Designing a nanobody against a Sulfodiicoccus acidiphilus hydrolase

The surface this nanobody covers on the Sulfodiicoccus acidiphilus hydrolase is mostly loop, with a few helical positions, and it mixes aliphatic and aromatic side chains with charged ones. Every structure and every effect on binding described here comes from computation rather than experiment.

Target sequence: MKSFVCLFCDIVRGEAKSFVVYRDSDYTAFLDRYPISPGHTLVVPNRHFQDYVSTDEDVLMGIQPVIRRVARGVMKGLGADGVRIGTNVGRSAGQVIFHLHFHVIPTWSKGIPPRFNSFVPRKEMSDEEFEIVRSAIAEALM

Starting nanobody: QVQLVETGGGLVQPGGSLRLSCTASGFTFDILVETWYRQAPGKQRELVAVIIDGYGYTNYTDSVRGRFTISRDNTKNMVYLQMNSLKPEDTAVYYCNVEGEDSWGQGTQVTVSS

Modelled complex:
Amino acid sequence: MKSFVCLFCDIVRGEAKSFVVYRDSDYTAFLDRYPISPGHTLVVPNRHFQDYVSTDEDVLMGIQPVIRRVARGVMKGLGADGVRIGTNVGRSAGQVIFHLHFHVIPTWSKGIPPRFNSFVPRKEMSDEEFEIVRSAIAEALM
Amino acid sequence: QVQLVETGGGLVQPGGSLRLSCTASGFTFDILVETWYRQAPGKQRELVAVIIDGYGYTNYTDSVRGRFTISRDNTKNMVYLQMNSLKPEDTAVYYCNVEGEDSWGQGTQVTVSS
Repeated sequence: MKSFVCLFCDIVRGEAKSFVVYRDSDYTAFLDRYPISPGHTLVVPNRHFQDYVSTDEDVLMGIQPVIRRVARGVMKGLGADGVRIGTNVGRSAGQVIFHLHFHVIPTWSKGIPPRFNSFVPRKEMSDEEFEIVRSAIAEALM
Repeated sequence: QVQLVETGGGLVQPGGSLRLSCTASGFTFDILVETWYRQAPGKQRELVAVIIDGYGYTNYTDSVRGRFTISRDNTKNMVYLQMNSLKPEDTAVYYCNVEGEDSWGQGTQVTVSS
């Protein structure tokens, strides 16, 4: 406990800066701070598990409806016509934060919409821009 | 190749201050979870502080909270640990590392004694 710190655990507890789109007793979804497209969202269990291969099966089963709900909200809220959904296991696969998270990455067949023309992949948006995106997704959750 | 180099340790009186420095090179990731650990003789290495500069995130073990500050200088690619109000219990070899890295540097000795 005292020797264990985790950014995503702190986000789940409301103790670290985040842009939350969905929260329940078991799962939380929030915007990636260094998005690869506008509305790139992370879905995490509230309990700490390192990665996909080490997570309890009931948690893996229970997170799927939340991922789907978030994906639908991203598509509807941002007008995306696709999403990429995935999770990285281990540093060699690109995992940086060792708390299980599923990426939900919106895509547009005609490219990123003009309203995001200042967007730079893998760079923070302003707090105001993140809040606009967060609100659009959160209001569109089904 | 990964290289971890710690500097800035020394002998200091209780209540004094030291600033440790860390260079962590040989990593190919844009964002790193950078850490300070310490190890007193005969004890296990314990976490002291964490920074993820890209997220504006820092955290500390309870025994150093409010006395130690972790920071990063991206221009110099250096991670620092500012240690204030030092106590004899802070005496240890201090190591920096990156989460997920199994190798360690030589560390830097901090000794707090009257």

Numbering is sequential along each chain and follows no antibody scheme. In the starting model, the nanobody's CDR2 lies across target Val5, Leu7, Asp10, Arg33 and Tyr34. CDR1 reaches target Tyr34 and Arg91, while CDR3 meets target Arg91 and Phe98. All substitutions are in the binder, and each variant is made from the best design so far and compared with it.

1. Phenylalanine goes in place of Tyr55, a CDR2 residue that rests against target Leu7, Arg33 and Tyr34 and makes a backbone hydrogen bond to Arg33. The substitution is predicted to be harmful, so the starting design stays. The variant has no reliable pose, leaving no contacts to explain why removing a hydroxyl matters here.

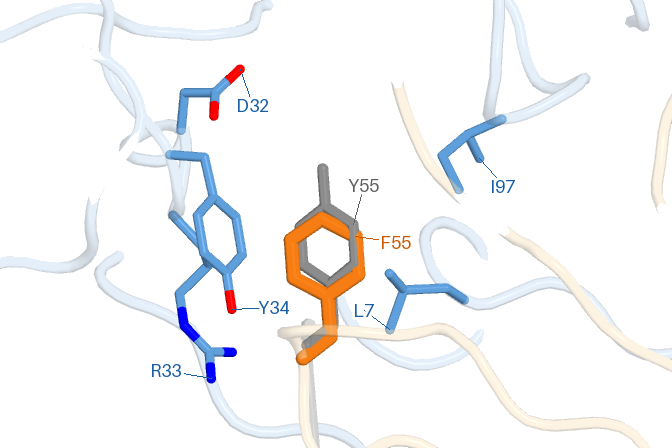
Phenylalanine (orange) in place of Tyr55 (gray), laid onto the earlier design's pose, with target Leu7, Arg33 and Tyr34 in blue. Only one of the repeated predictions is pictured each time, with dashes for its possible hydrogen bonds; the description keeps to bonds found in a majority of the models.

2. This variant has serine in place of Phe29, lysine in place of Gly54 and phenylalanine in place of Tyr55. Phe29 in CDR1 touches target Arg91, Gly54 in CDR2 makes a backbone hydrogen bond to target Tyr34, and Tyr55 sits as above. Together they are predicted to be very helpful, and all three are carried forward. Lys54 keeps the backbone bond and adds packing against Tyr34, plausibly through its long methylene chain. Phe55 retains the ring's neighbours without the backbone bond to Arg33, and Ser29 only grazes target Val96. The gain cannot be assigned to any one substitution.

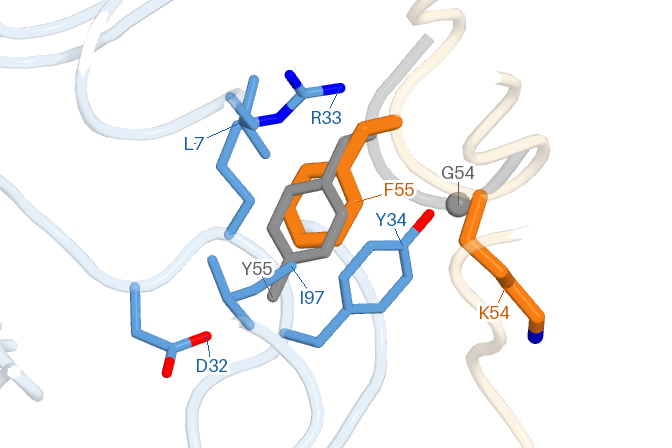
Lysine in place of Gly54 and phenylalanine in place of Tyr55, beside target Leu7, Arg33 and Tyr34.

3. Glutamine is tried in place of Phe55, whose ring lies against target Leu7, Arg33 and Tyr34. This is predicted to be very harmful. No dependable pose emerges, probably because a flexible polar amide is a poor replacement for a broad nonpolar face.

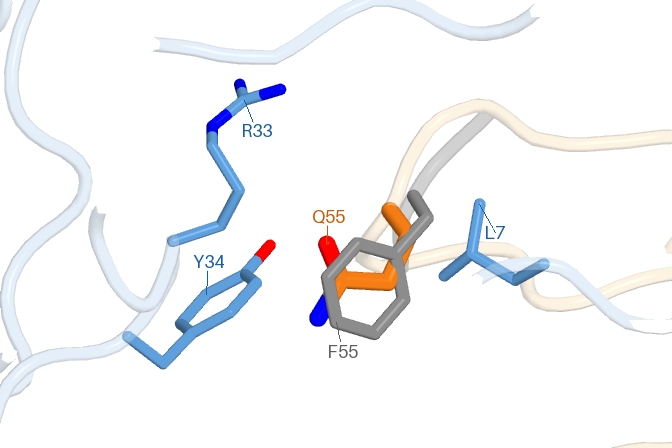
Glutamine in place of Phe55, with target Leu7, Arg33 and Tyr34.

4. Here valine goes in place of Ser29, tyrosine in place of Phe55 and valine in place of Tyr57. Ser29 skims target Val96, and Phe55 covers the patch around target Leu7. Tyr57 in CDR2 contacts target Val5, Leu7, Asp10 and Ala16, hydrogen bonding to Asp10. The set is predicted to be strongly harmful, and the binder cannot be placed with confidence. Losing Tyr57 is a likely cause, since valine has neither its reach nor its hydroxyl.

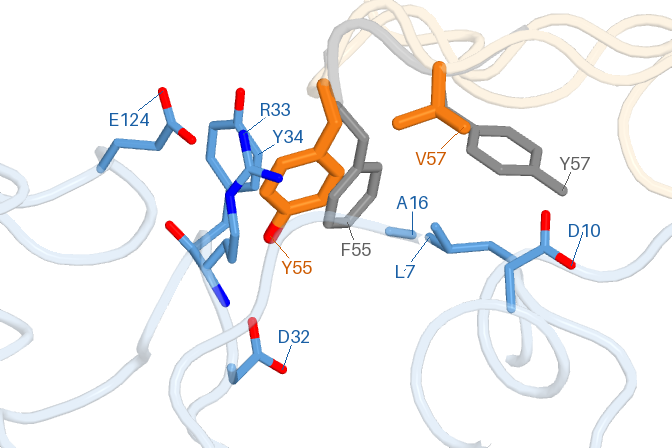
Valine in place of Tyr57 and tyrosine in place of Phe55, laid onto the earlier pose near target Leu7, Asp10 and Tyr34.

5. The substitutions are proline in place of Ile31 in CDR1, plus tyrosine in place of Glu99 and leucine in place of Glu101 in CDR3. Ile31 touches target Tyr34 and Val96, Glu99 leans on target Phe98, and Glu101 brushes target Arg91. The predicted effect is very harmful, with the pose left uncertain. Proline may distort CDR1, or tyrosine may crowd Phe98.

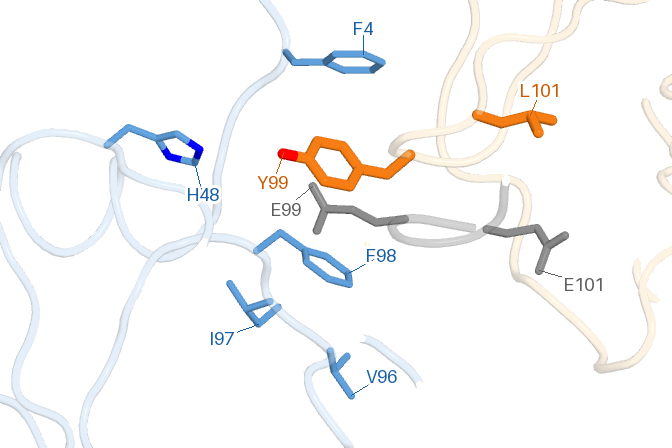
Tyrosine in place of Glu99 and leucine in place of Glu101, near target Val96, Ile97 and Phe98.

6. Valine in place of Ile31 comes with leucine in place of Lys54 and aspartate in place of Glu99. The old residues meet target Tyr34 and Val96, Tyr34 alone, and Phe98, respectively. This combination is predicted to be highly harmful and gives no trustworthy complex. Shortening side chains 31 and 99 could open gaps despite their similar chemistry, though the lost lysine may matter as much.

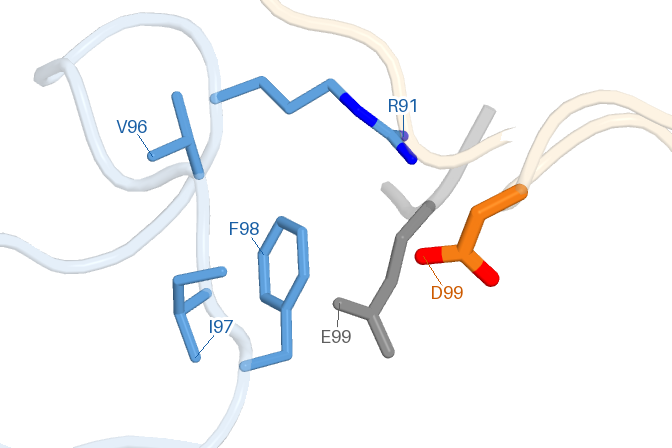
Aspartate in place of Glu99, with target Arg91 and Phe98.

7. This variant puts phenylalanine in place of Ser29, valine in place of Lys54 and glutamine in place of Asn59. Ser29 lies at the edge of target Val96 and Lys54 against target Tyr34, while Asn59 in CDR2 touches target Val5 and hydrogen bonds to Asp10. It is predicted to be very harmful, with no clear pose. Branched valine may suit a former glycine site poorly, but its effect is not isolated.

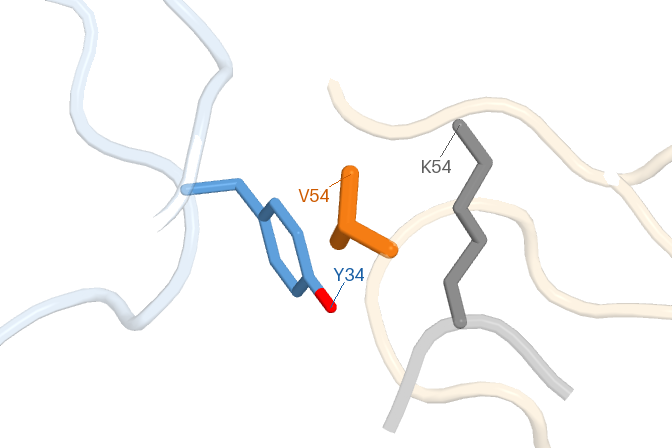
Valine in place of Lys54, beside target Tyr34.

8. Isoleucine goes in place of Val33, arginine in place of Lys54 and aspartate in place of Phe55. Binder Val33 in CDR1 touches target Val96, and the other two share target Tyr34, with Phe55 also on Leu7 and Arg33. The prediction is strongly harmful, and the binder's placement is unresolved. A short, charged aspartate seems ill suited to covering Leu7, even with target Arg33 nearby.

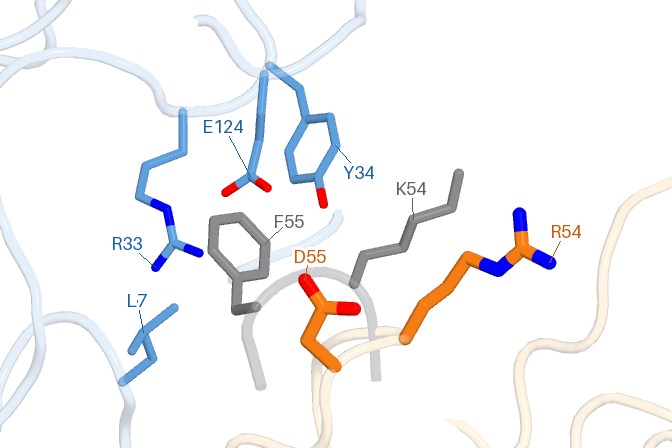
Aspartate in place of Phe55 and arginine in place of Lys54, laid onto the earlier pose by target Leu7, Arg33 and Tyr34.

9. Methionine is tested in place of Lys54, which both packs against and hydrogen bonds to target Tyr34. On its own, this is predicted to be very harmful. Yet Met54 keeps the packing and the backbone bond, and binder Asp62 gains a contact with target Met1. The contacts do not explain the loss, although lysine's charge may contribute something methionine cannot.

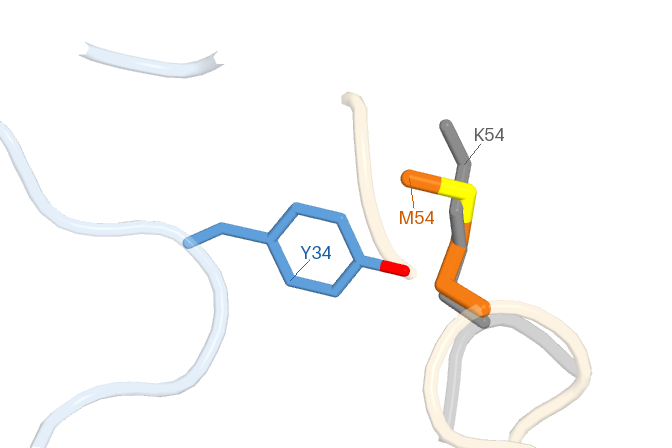
Methionine in place of Lys54, beside target Tyr34.

10. Isoleucine in place of Val33 is combined with leucine in place of Phe55 and aspartate in place of Glu101. Val33 meets target Val96, Phe55 spans target Leu7, Arg33 and Tyr34, and Glu101 just reaches target Arg91. The variant is predicted to be highly harmful. Ile33 adds target Ile97, Asp101 stays marginal, binder Thr61 picks up target Phe4, and binder Arg65 no longer sits near the like-charged target Lys2. Leu55, however, loses Leu7, which may outweigh those apparent gains.

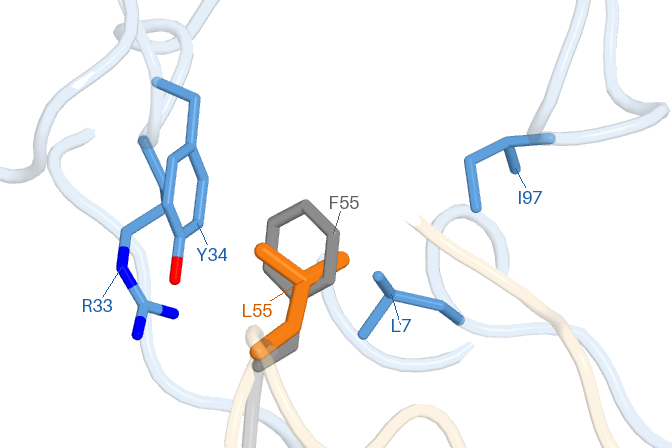
Leucine in place of Phe55, with target Leu7, Arg33, Tyr34 and Ile97.

11. Tyrosine alone goes in place of Phe55, on target Leu7, Arg33 and Tyr34. It is predicted to be harmless but brings no clear gain, so Phe55 stays. Tyr55 touches the same residues, suggesting that the ring matters more than the hydroxyl here. The starting design prefers tyrosine, so the choice apparently depends on the surrounding sequence.

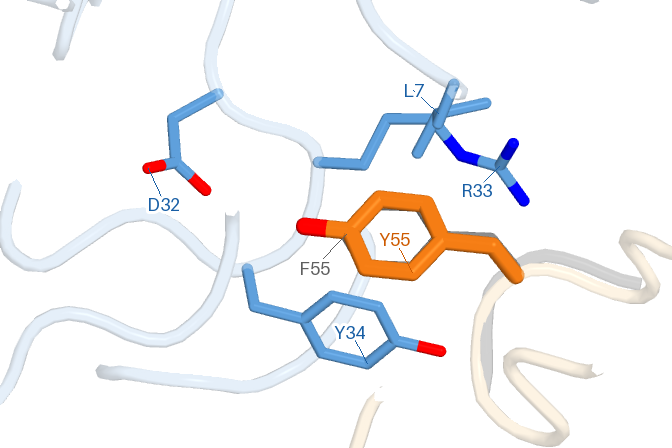
Tyrosine in place of Phe55, with target Leu7, Arg33 and Tyr34.

12. This variant carries glutamine in place of Phe27, aspartate in place of Val50 and tryptophan in place of Phe55. Phe27 in CDR1 rests on target Arg91, Val50 in CDR2 on target Val5, and Phe55 on the Leu7 patch. The trio is predicted to be very harmful and yields no convincing pose. Burying a charge against Val5 could be costly, and tryptophan may be too large.

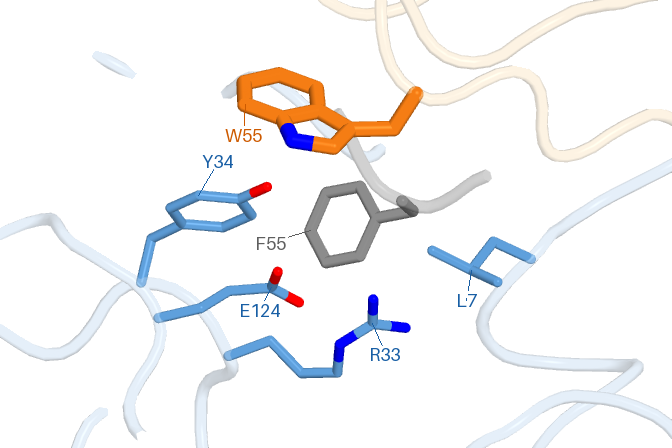
Tryptophan in place of Phe55, laid onto the earlier pose near target Leu7, Arg33 and Tyr34.

13. Aspartate goes in place of Phe27, tyrosine in place of Phe55 and isoleucine in place of Tyr57. These rings respectively cover target Arg91, the Leu7 patch and the area around Asp10. The result is predicted to be strongly harmful, and the binder sits differently. Asp27 has no stable contact, Ile57 meets target Leu7, Val96 and Ile97, and Tyr55 moves onto target Val5, Cys6, Leu7 and Asp10. It even takes over the hydrogen bond to Asp10, which seemingly cannot make up for the lost arrangement.

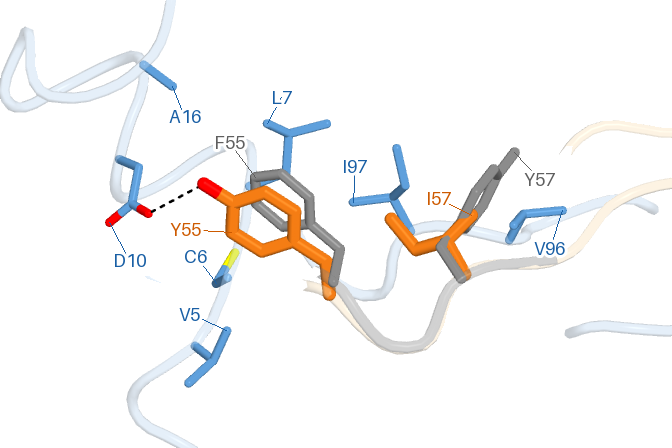
Tyrosine in place of Phe55 and isoleucine in place of Tyr57, with the old binder laid onto the new pose near target Leu7, Asp10 and Val96.

14. Leucine is tried in place of Val33, the binder's CDR1 contact with target Val96. The change is predicted to be very harmful, leaving no reliable pose. Space here may be tight, which would also fit both isoleucine variants, although those carry other substitutions.

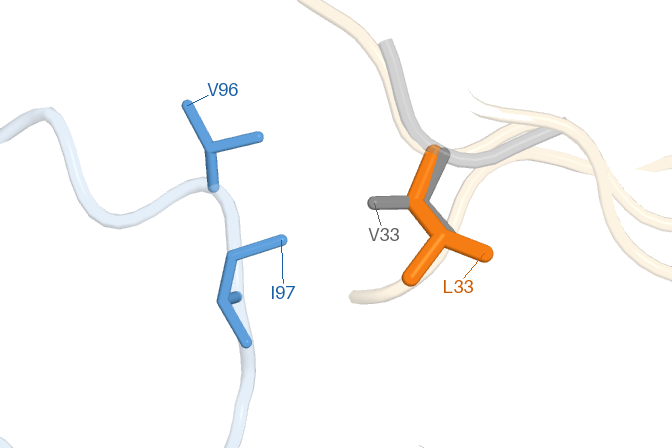
Leucine in place of Val33, beside target Val96 and Ile97.

15. Asparagine in place of Ile52 joins histidine in place of Tyr57 and aspartate in place of Glu99. Ile52 in CDR2 shares target Leu7 with Tyr57, which also bonds to Asp10, and Glu99 touches target Phe98. These are predicted to be highly harmful together, and the complex is poorly defined. More polar side chains probably cover Leu7 less well, though the shorter Asp99 could contribute.

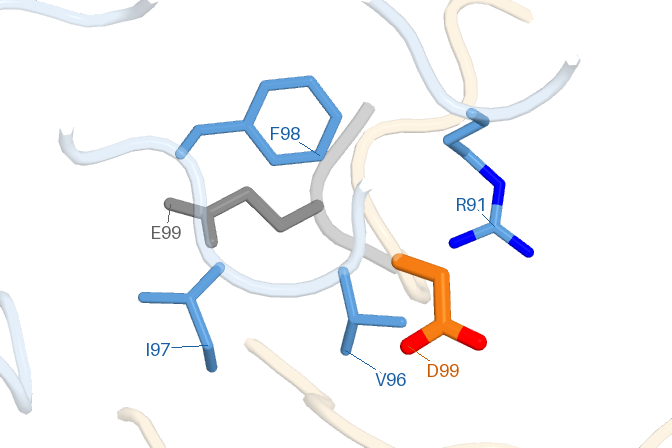
Aspartate in place of Glu99, laid onto the earlier pose near target Arg91 and Phe98.

16. Tyrosine goes in place of Asn59, which touches target Val5 and hydrogen bonds to Asp10. This is predicted to be very harmful. In an altered pose, Tyr59 lies against target Ala16 and Lys17 and hydrogen bonds to the Lys17 backbone. The rigid ring probably cannot fit where asparagine sits.

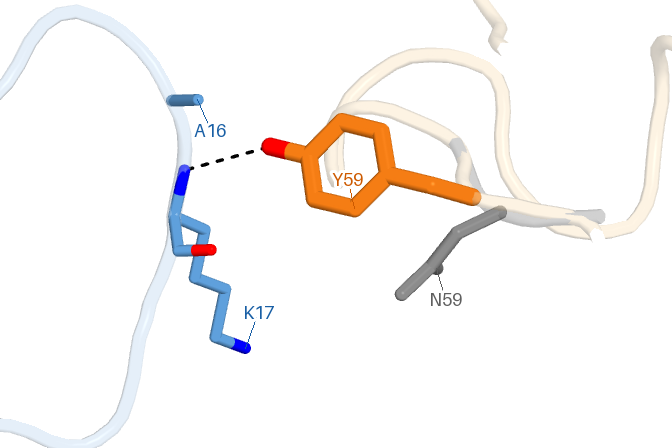
Tyrosine in place of Asn59, with the old binder laid onto the new pose beside target Ala16 and Lys17.

17. Arginine goes in place of Asn59, at the same contact with target Val5 and Asp10. The substitution is predicted to be helpful and is kept. Arg59 still touches Val5, forms a salt bridge with Asp10 and hydrogen bonds to the backbone of target Glu15. Its flexible chain and positive tip likely suit this acidic spot. Binder Arg65 also ceases to lie close to target Lys2, which may ease repulsion.

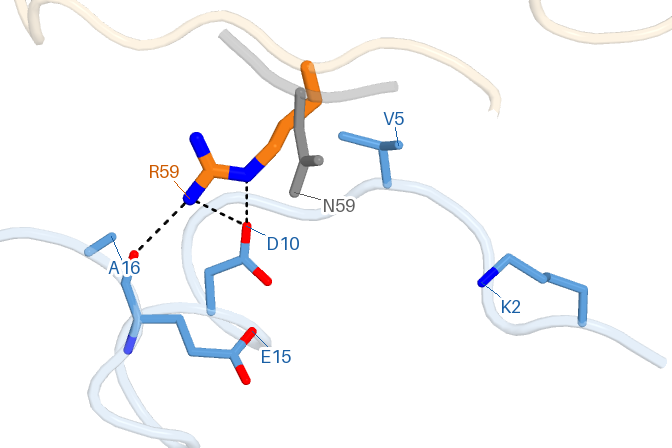
Arginine in place of Asn59, with target Val5, Asp10 and Glu15.

The best design overall is variant 17, with serine in place of Phe29, lysine in place of Gly54, phenylalanine in place of Tyr55 and arginine in place of Asn59. It is predicted to bind far better than the start, through a confidently modelled interface.

Final nanobody: QVQLVETGGGLVQPGGSLRLSCTASGFTSDILVETWYRQAPGKQRELVAVIIDKFGYTRYTDSVRGRFTISRDNTKNMVYLQMNSLKPEDTAVYYCNVEGEDSWGQGTQVTVSS

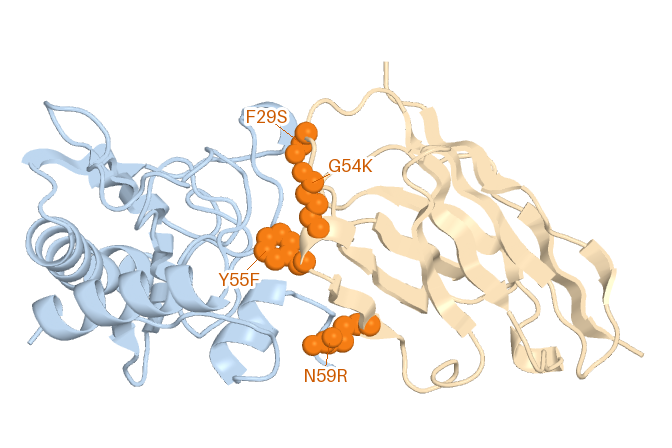
The whole final complex, with the target pale blue, the binder pale orange and the side chains that differ from the start as orange spheres.

The predictions favor an interface carried by CDR2. They prefer lysine at binder position 54 against target Tyr34, and phenylalanine or tyrosine at 55 across target Leu7, Arg33 and Tyr34. Around target Asp10 they favor the hydrogen-bonding Tyr57 and the positively charged Arg59. Nonpolar binder residues supply the surrounding packing: Leu47 and Val50 on target Val5, Ile52 on Leu7, Ile31 on Tyr34 and Val96, and Phe27 on Arg91. Binder Glu99 adds a contact with target Phe98.

The clearest things to avoid, each predicted to be very harmful alone, are leucine at 33, methionine at 54, glutamine at 55 and tyrosine at 59. The predictions also lean against replacing Tyr57 or putting polar side chains at 27, 50 and 52, though that evidence comes only from combined substitutions.